# Tuning a minibinder against a Rhodospirillales PAS domain protein

The target is a PAS domain-containing protein from the bacterial order Rhodospirillales, and the sequence used here may be a single domain of it. The binding site consists mostly of loops, where arginines and a glutamate lie alongside a methionine, a tyrosine and a phenylalanine.

Target sequence: MQPVQELTVETITNPKIVRMYDYWSSKCAGRMMPSRSDIDALELRDCLGNLCLIEVTDDTPRRFRFRIDGSNLASLTGFDMTGKFVDQMPEPGYRDFVTALYERVVLTREPVFLANHEEWEGYGIEVVSATLPLSTYGFRVDGILDAVFPVRSLD

Starting minibinder, 83 residues long: SEKERRIRRLRRKVEREYKELAKGKFKSLAELKKAFLDALDALDDLLDEVDDEEEIKEVPEKGQEIWNTFKKLKKKYKKIFGE

Predicted starting complex, target first:
Amino acid sequence: MQPVQELTVETITNPKIVRMYDYWSSKCAGRMMPSRSDIDALELRDCLGNLCLIEVTDDTPRRFRFRIDGSNLASLTGFDMTGKFVDQMPEPGYRDFVTALYERVVLTREPVFLANHEEWEGYGIEVVSATLPLSTYGFRVDGILDAVFPVRSLD
Amino acid sequence: SEKERRIRRLRRKVEREYKELAKGKFKSLAELKKAFLDALDALDDLLDEVDDEEEIKEVPEKGQEIWNTFKKLKKKYKKIFGE
């Protein structure tokens, strides 16, 4: 497994990731995080295929359910995860990675930006991602807007 | 009742954690961030127990107060520590 590189707001350069952060940030409107209802699919229609919307459930322990799985992401994985839980992902390495990422976002209440190599059914791609928390009540993370885009190397 | 006793205990915990944050006596941005998250975690626990419409509304307002206090302190600490 290739190393995961963590990025910051100051180090993200991919224009799609920057746009996703700027969009999310603009919806905060003085709050820590926007709510799910602040996110408008029409405003994001040009990248919907690379987004997933995650519910953080009230279960003990909490679970992460896909409410929407973008069509490009579903094509990449070979599965439409809509309606399914992260703990039901068939690939255990990726399942554990995503679980840890979403747990971190819940606990810190902050976006996480990553650049990493992902392998799916023996095929590898380079991706960049923004994992963006959402909150109905303004402090508890109960949703996640996760954006994952392929990266084309310039070198 | 047991539920009312739990709610009172959690309210006191939220107030204690918020008072610690509001004191603004931290040696680092990491200590400030921990105090902030501790206050939000206590508020999270309270939200799980309240079911009265007025109490439910008060919880997000307290969350905003904690956030605003944290932002003010973070700005102050960035000037002191150069972050």

The structures and the changes in binding described here all come from computer prediction, not from the lab.

The binder meets the target with its second and third helices. On helix 2, F36, L40, L43 and L47 form a nonpolar stripe that runs from the target's M32 to its Y137 and F139. Beside this stripe, binder K33 pairs with target E110, while binder D41, D44 and D48 face target R109 and R140. From helix 3, V59 and P60 rest against the target's aromatic rings, and Q64 and W67 reach the target loop from G30 to M32.

Each mutant is compared with the parent, meaning the best design so far. Its edits are carried forward only if they improve predicted binding.

## The polar contacts

For the D48R mutant, the predicted strength of binding stays about the same. In the parent, D48 on helix 2 forms a salt bridge with target R140. The new arginine lies against R140, bringing like charges together, but it also finds a salt bridge with target D58. The new attraction plausibly offsets the cost, so a charge reversal can be tolerated when another partner is within reach. The parent keeps D48.

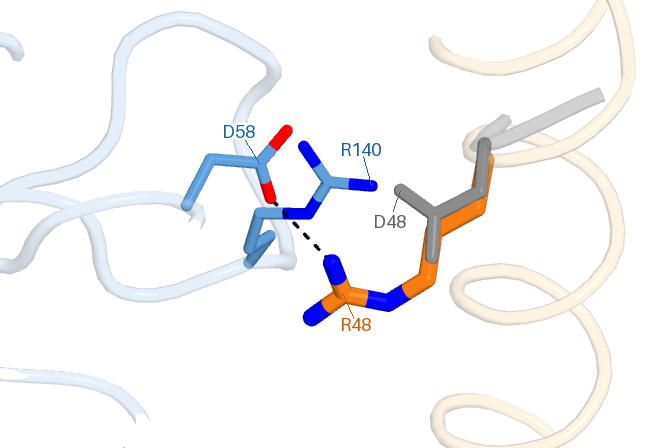
D48R is shown with target D58 and R140, with the old side chain in gray, the new one in orange and the target's residues in blue. These views use one predicted model apiece and draw its polar contacts as dashes; the text counts only contacts that most of the models share.

The binder next receives Q64N, on helix 3, and the computed outcome for binding is no real change. Glutamine makes a hydrogen bond to the backbone of target G30, whereas asparagine, shorter by a methylene, holds no lasting contact with the target. That bond seems to be worth little, perhaps because water can satisfy the same groups. Q64 stays.

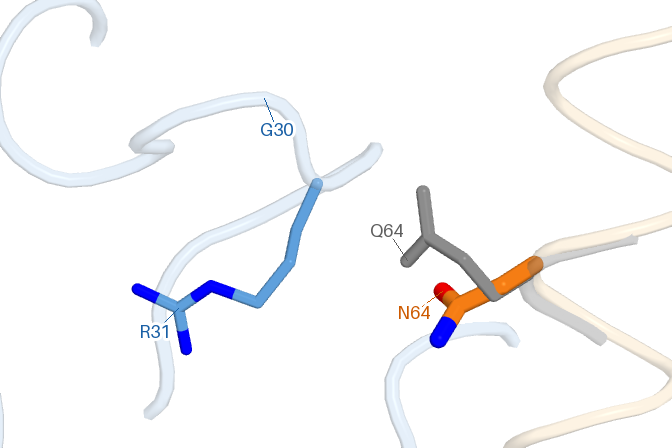
Q64N is shown beside target G30 and R31.

The outcome of D41N is a predicted gain in binding to the target. On helix 2, a salt bridge with target R109 becomes a hydrogen bond from a neutral amide of nearly the same shape. The contacts alone do not explain why this helps. One possibility is that removing a charge eases repulsion on an acidic stretch of the helix, and another is that an amide sheds its water more cheaply. This mutant becomes the parent.

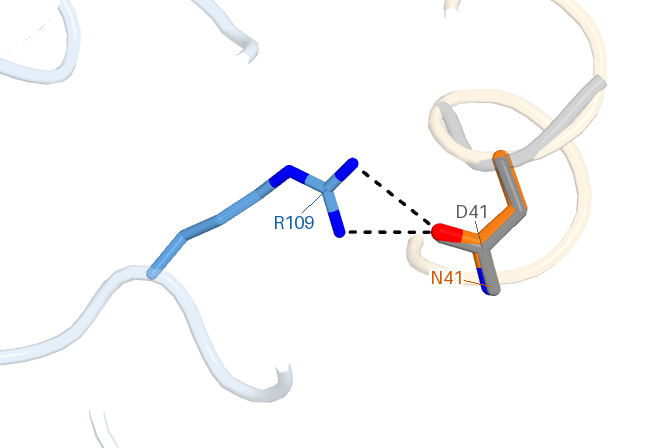
D41N is shown with target R109.

## The target loop from Y137 to R140

With L47F, modelled binding holds roughly level. Leucine at this helix 2 position lies against target Y137, F139 and R140. Phenylalanine still meets both rings but no longer touches the arginine. A larger hydrophobic side chain evidently fits, yet placing a ring near other rings brings no automatic reward. L47 is retained.

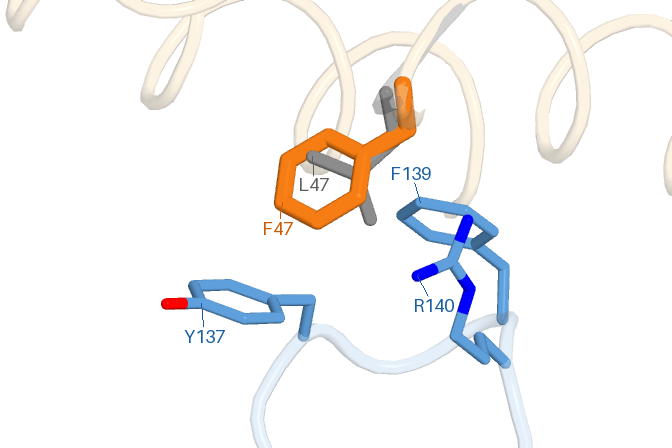
L47F is shown among target Y137, F139 and R140.

The edit D44H is made on helix 2, and the result is a steep decline in predicted binding. In the current parent, D44 sits against target F139 and R140, and it engages R140 through both a salt bridge and a backbone hydrogen bond. With histidine, the binder cannot be placed reliably on the target, so there are no new contacts to interpret. A bulky, mostly neutral ring is presumably a poor substitute for a compact anion. The edit is dropped.

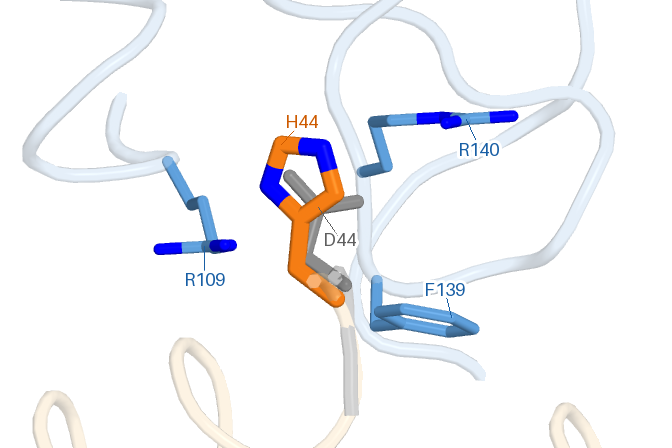
D44H is shown with target R109, F139 and R140.

The outcome of L47D+P60M is a large loss of computed binding. Aspartate at binder position 47 keeps contact with target F139 and gains a salt bridge to R140, but gives up the leucine's packing against Y137 and R140. On helix 3, methionine touches target Y137 as proline did. Putting a charge into a nonpolar patch is a likely cost that the salt bridge may not repay, although the effects of the two edits cannot be separated. Neither is kept.

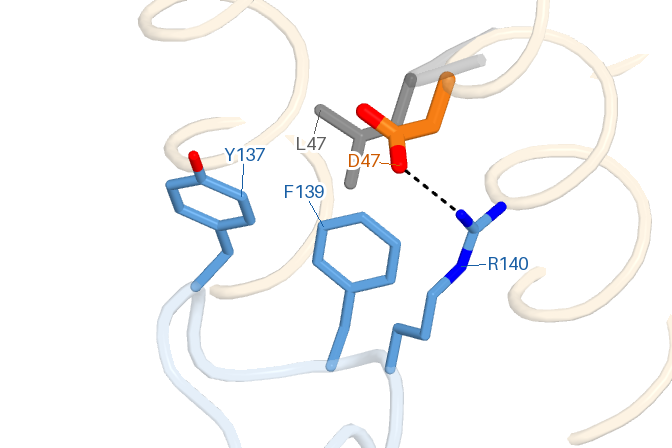
L47D is shown with target Y137, F139 and R140.

For the D44A mutant, the expected strength of binding shrinks sharply. Alanine only grazes target F139 and R140, and both the salt bridge and the backbone hydrogen bond disappear. Since alanine is small and suits a helix, crowding is an unlikely explanation. The result suggests that the aspartate's own interactions matter, and the parent is unchanged.

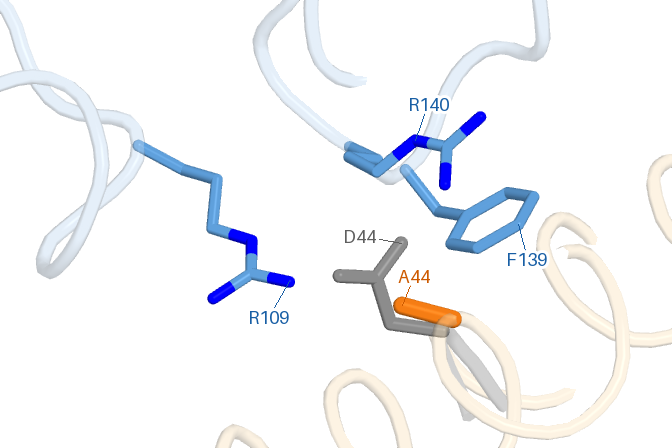
D44A is shown near target R109, F139 and R140.

Another change is made to the binder, D44E, and predicted binding declines. Glutamate preserves the charge, the packing against target F139 and R140, and the polar links to R140. It even adds a salt bridge with target R109, so the contacts do not account for the loss. The longer side chain may have to adopt a strained shape, or surrender more freedom, to fit where aspartate does. D44 remains.

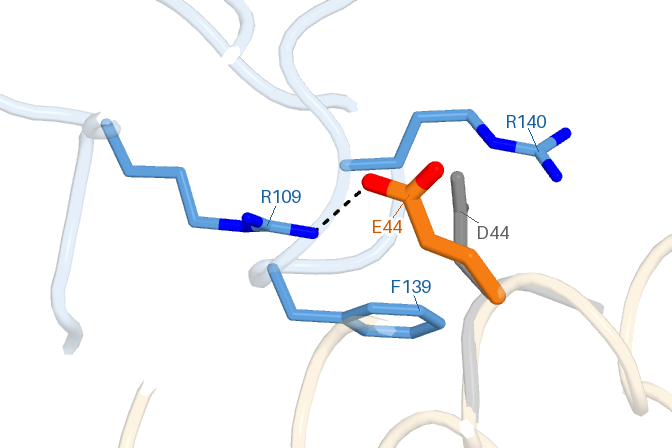
D44E is shown alongside target R109, F139 and R140.

L47A brings a loss of modelled binding to the target. Alanine still touches target F139 but cannot reach Y137 or R140. Read together with the tolerated phenylalanine, this suggests that binder position 47 needs enough nonpolar bulk to span both target rings. The parent keeps its leucine.

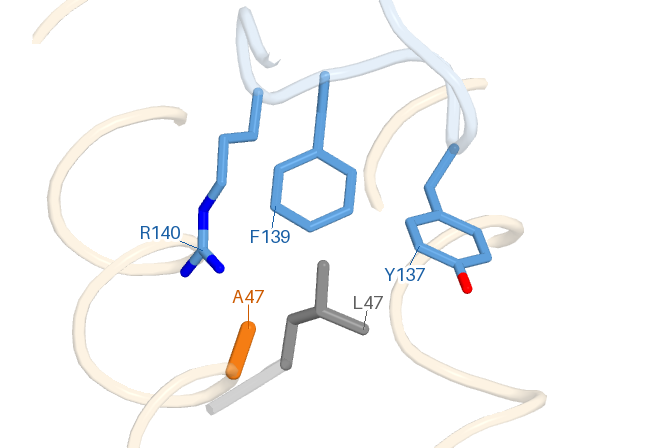
L47A is shown beside target Y137, F139 and R140.

## Around the target's T108 and E110

For the L37Q+P60K mutant, the predicted strength of binding grows. L37 on helix 2 only skims target L107, T108 and R109, where a target helix runs into a loop. Glutamine forms hydrogen bonds there, to the T108 backbone and to R109. Helix ends often expose backbone carbonyls, which an amide can satisfy and a leucine cannot.

On helix 3, lysine takes over the proline's contact with target Y137. The glutamine offers the more visible explanation, but neither edit is tested alone, so the gain belongs to the pair. Both join D41N in the new parent.

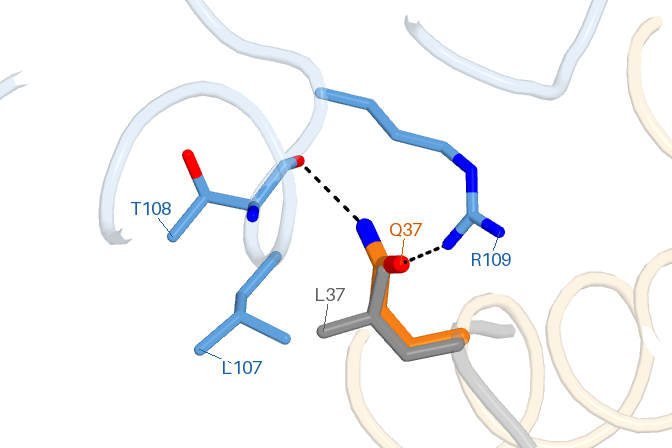
L37Q is shown with target L107, T108 and R109.

The binder then takes Q37Y, and the computed outcome is a decline in binding. Tyrosine keeps a hydrogen bond to the backbone of target T108 and leans against that residue, while exchanging the bond to R109 for one to E110. These contacts look reasonable and give no clear cause. The large, rigid ring may simply be harder to accommodate than a slender amide. Q37 stays.

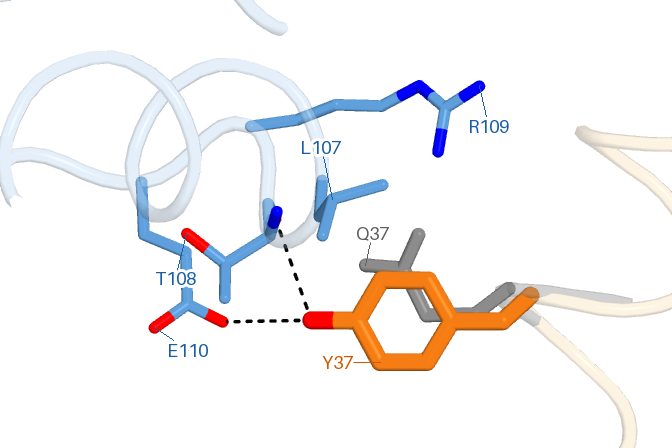
Q37Y is shown with target L107, T108, R109 and E110.

The outcome of F36R is a gain in predicted binding. Phenylalanine on helix 2 offers only packing against target M32. Arginine preserves that packing and adds a hydrogen bond to the target's T108 backbone and a salt bridge with E110. It appears to suit this boundary between nonpolar and polar surface because it has a hydrocarbon stem and a charged tip.

Other contacts shift as well. Binder Q37 trades its hydrogen bond to target R109 for one to the L107 backbone, and binder K71 gains one to the backbone of target G30. F36R is carried forward into the parent.

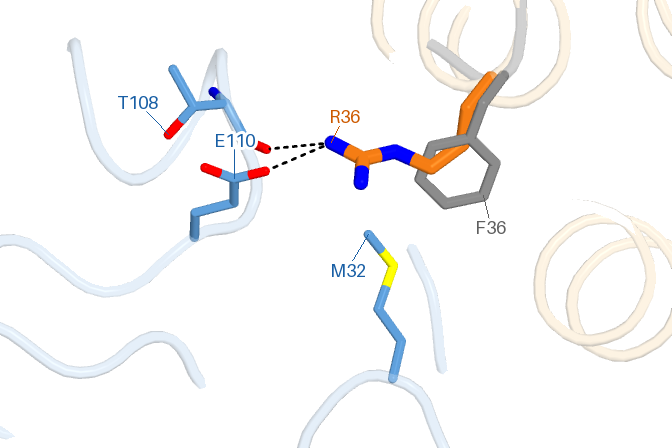
F36R is shown among target M32, T108 and E110.

## Along the face of the binder's helix 2

For the L43H mutant, modelled binding falls a long way. The parent's leucine rests against target F139, whereas the histidine mutant yields no trustworthy arrangement of the complex. The explanation must therefore be tentative: a flat, polar ring probably fits poorly where a branched hydrocarbon covers the phenylalanine. L43 is kept.

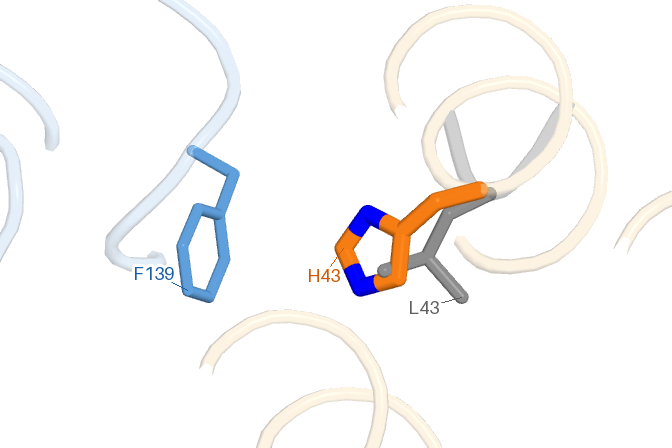
L43H is shown next to target F139.

The edit L40Y is introduced, and the expected result is weaker binding. Tyrosine touches the same target residues as leucine, namely M32, R109 and F139, so the differences lie elsewhere. Binder Q37 gains packing against target T108, but binder R36 loses contact with target M32, and binder K71 loses its bond to target G30. The larger side chain seems to disturb the surrounding fit, which is a reason to inspect the whole interface after any edit. The parent retains L40.

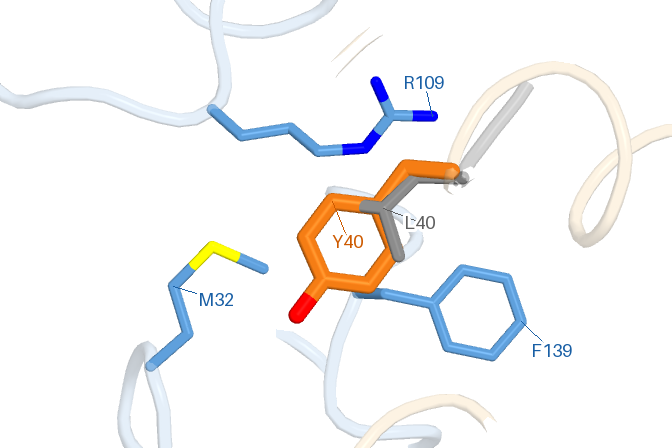
L40Y is shown with target M32, R109 and F139.

The outcome of R36K+N41D is a predicted loss of binding. Lysine keeps the positive charge at binder position 36 but only brushes target E110, without the arginine's salt bridge, its packing against M32 or its bond to T108. Aspartate at binder position 41 restores the salt bridge to target R109, reversing an edit that helped in an earlier parent. Both edits may contribute, in unknown shares, and neither is adopted.

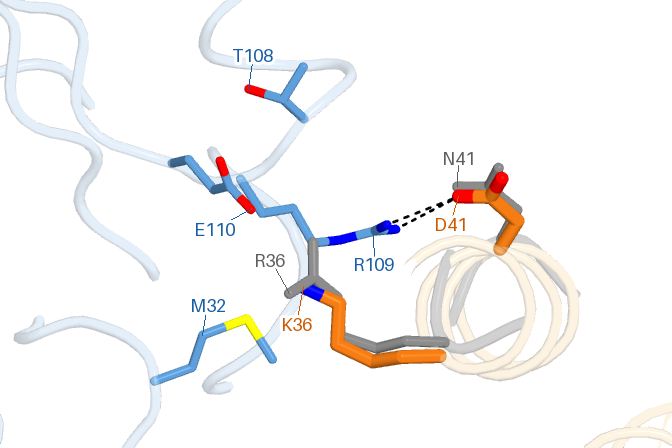
R36K+N41D is shown with target M32, T108, R109 and E110.

With R36E+L40F, the computed strength of binding drops steeply. Glutamate makes only glancing contact with target M32, loses the links to T108 and E110, and puts a negative charge where a positive one paired with the target. Phenylalanine keeps the leucine's target partners, M32, R109 and F139. Meanwhile, binder K33 gains packing against target E110, and binder Q37 loses its bond to the target's L107 backbone.

The charge reversal is a natural suspect, but the L40Y result warns that a ring at position 40 may carry its own cost. Both edits are discarded.

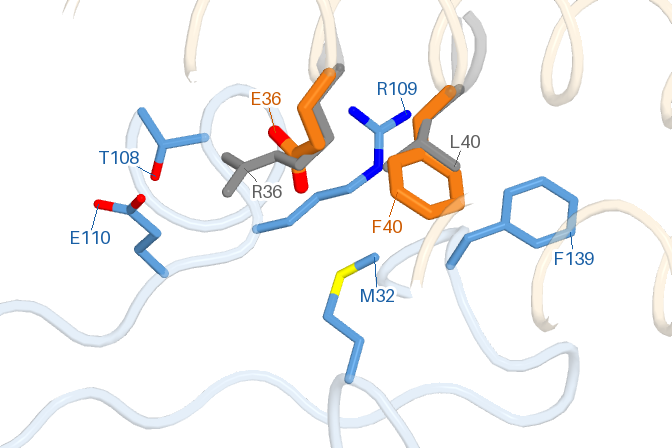
R36E+L40F is shown with target M32, T108, R109, E110 and F139.

The binder receives D44N, and the outcome is a large decline in predicted binding. Asparagine still lies against target R140 and hydrogen-bonds to it, with the backbone bond intact, but the salt bridge and the contact with target F139 are gone. Because the shape hardly changes, the missing charge is the likeliest cause. This fits the other edits at position 44, where glutamate costs less than alanine or histidine. The same swap of acid for amide helps at position 41, so each salt bridge has to be judged in its own setting. D44 stays.

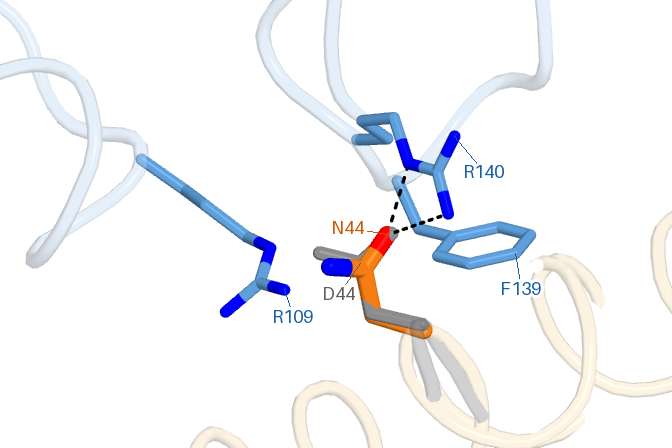
D44N is shown beside target R109, F139 and R140.

## The whole interface

The best design overall carries F36R+L37Q+D41N+P60K. It is predicted to bind far better than the starting design, and its interface is modelled with confidence.

Final sequence: SEKERRIRRLRRKVEREYKELAKGKFKSLAELKKARQDALNALDDLLDEVDDEEEIKEVKEKGQEIWNTFKKLKKKYKKIFGE

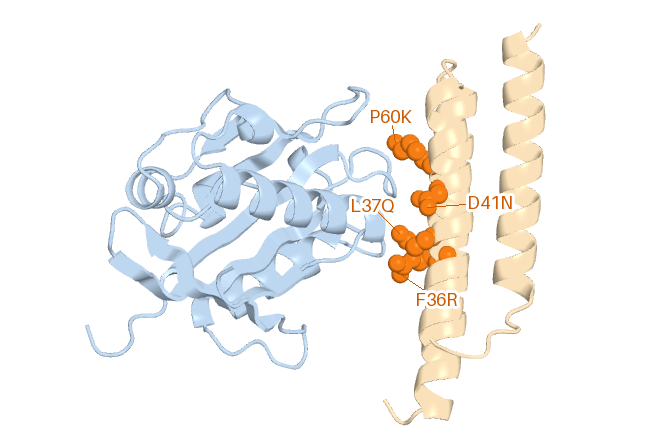
The final complex is shown with the target in pale blue, the binder in pale orange and the side chains that differ from the start as orange spheres.

The predictions favor a binder whose helix 2 presents aspartate at position 44 to target R140, surrounded by nonpolar side chains that cover target F139 and its neighbors. Leucine is preferred at binder positions 40 and 43, while position 47 accepts leucine or phenylalanine. Helix 3 adds V59 against target F139 and W67 against the target's G30 to M32 loop, although neither is tested by an edit.

Near the end of the target helix, the predictions favor polar side chains that reach its backbone. These are arginine at binder position 36, which also spans target M32 and E110, and glutamine at 37, whose gain over leucine is seen only together with lysine at 60. Facing target R109, binder position 41 does better with a neutral amide than with an acid. Binder positions 48 and 64 tolerate the edits tried.

The choices to avoid in the binder, by these predictions, are removing the charge or lengthening the side chain at 44, histidine at 43, tyrosine at 37 or 40, and trimming 47 to alanine. Aspartate at 47 and lysine or glutamate at 36 also look unfavorable, though that evidence comes only from paired edits.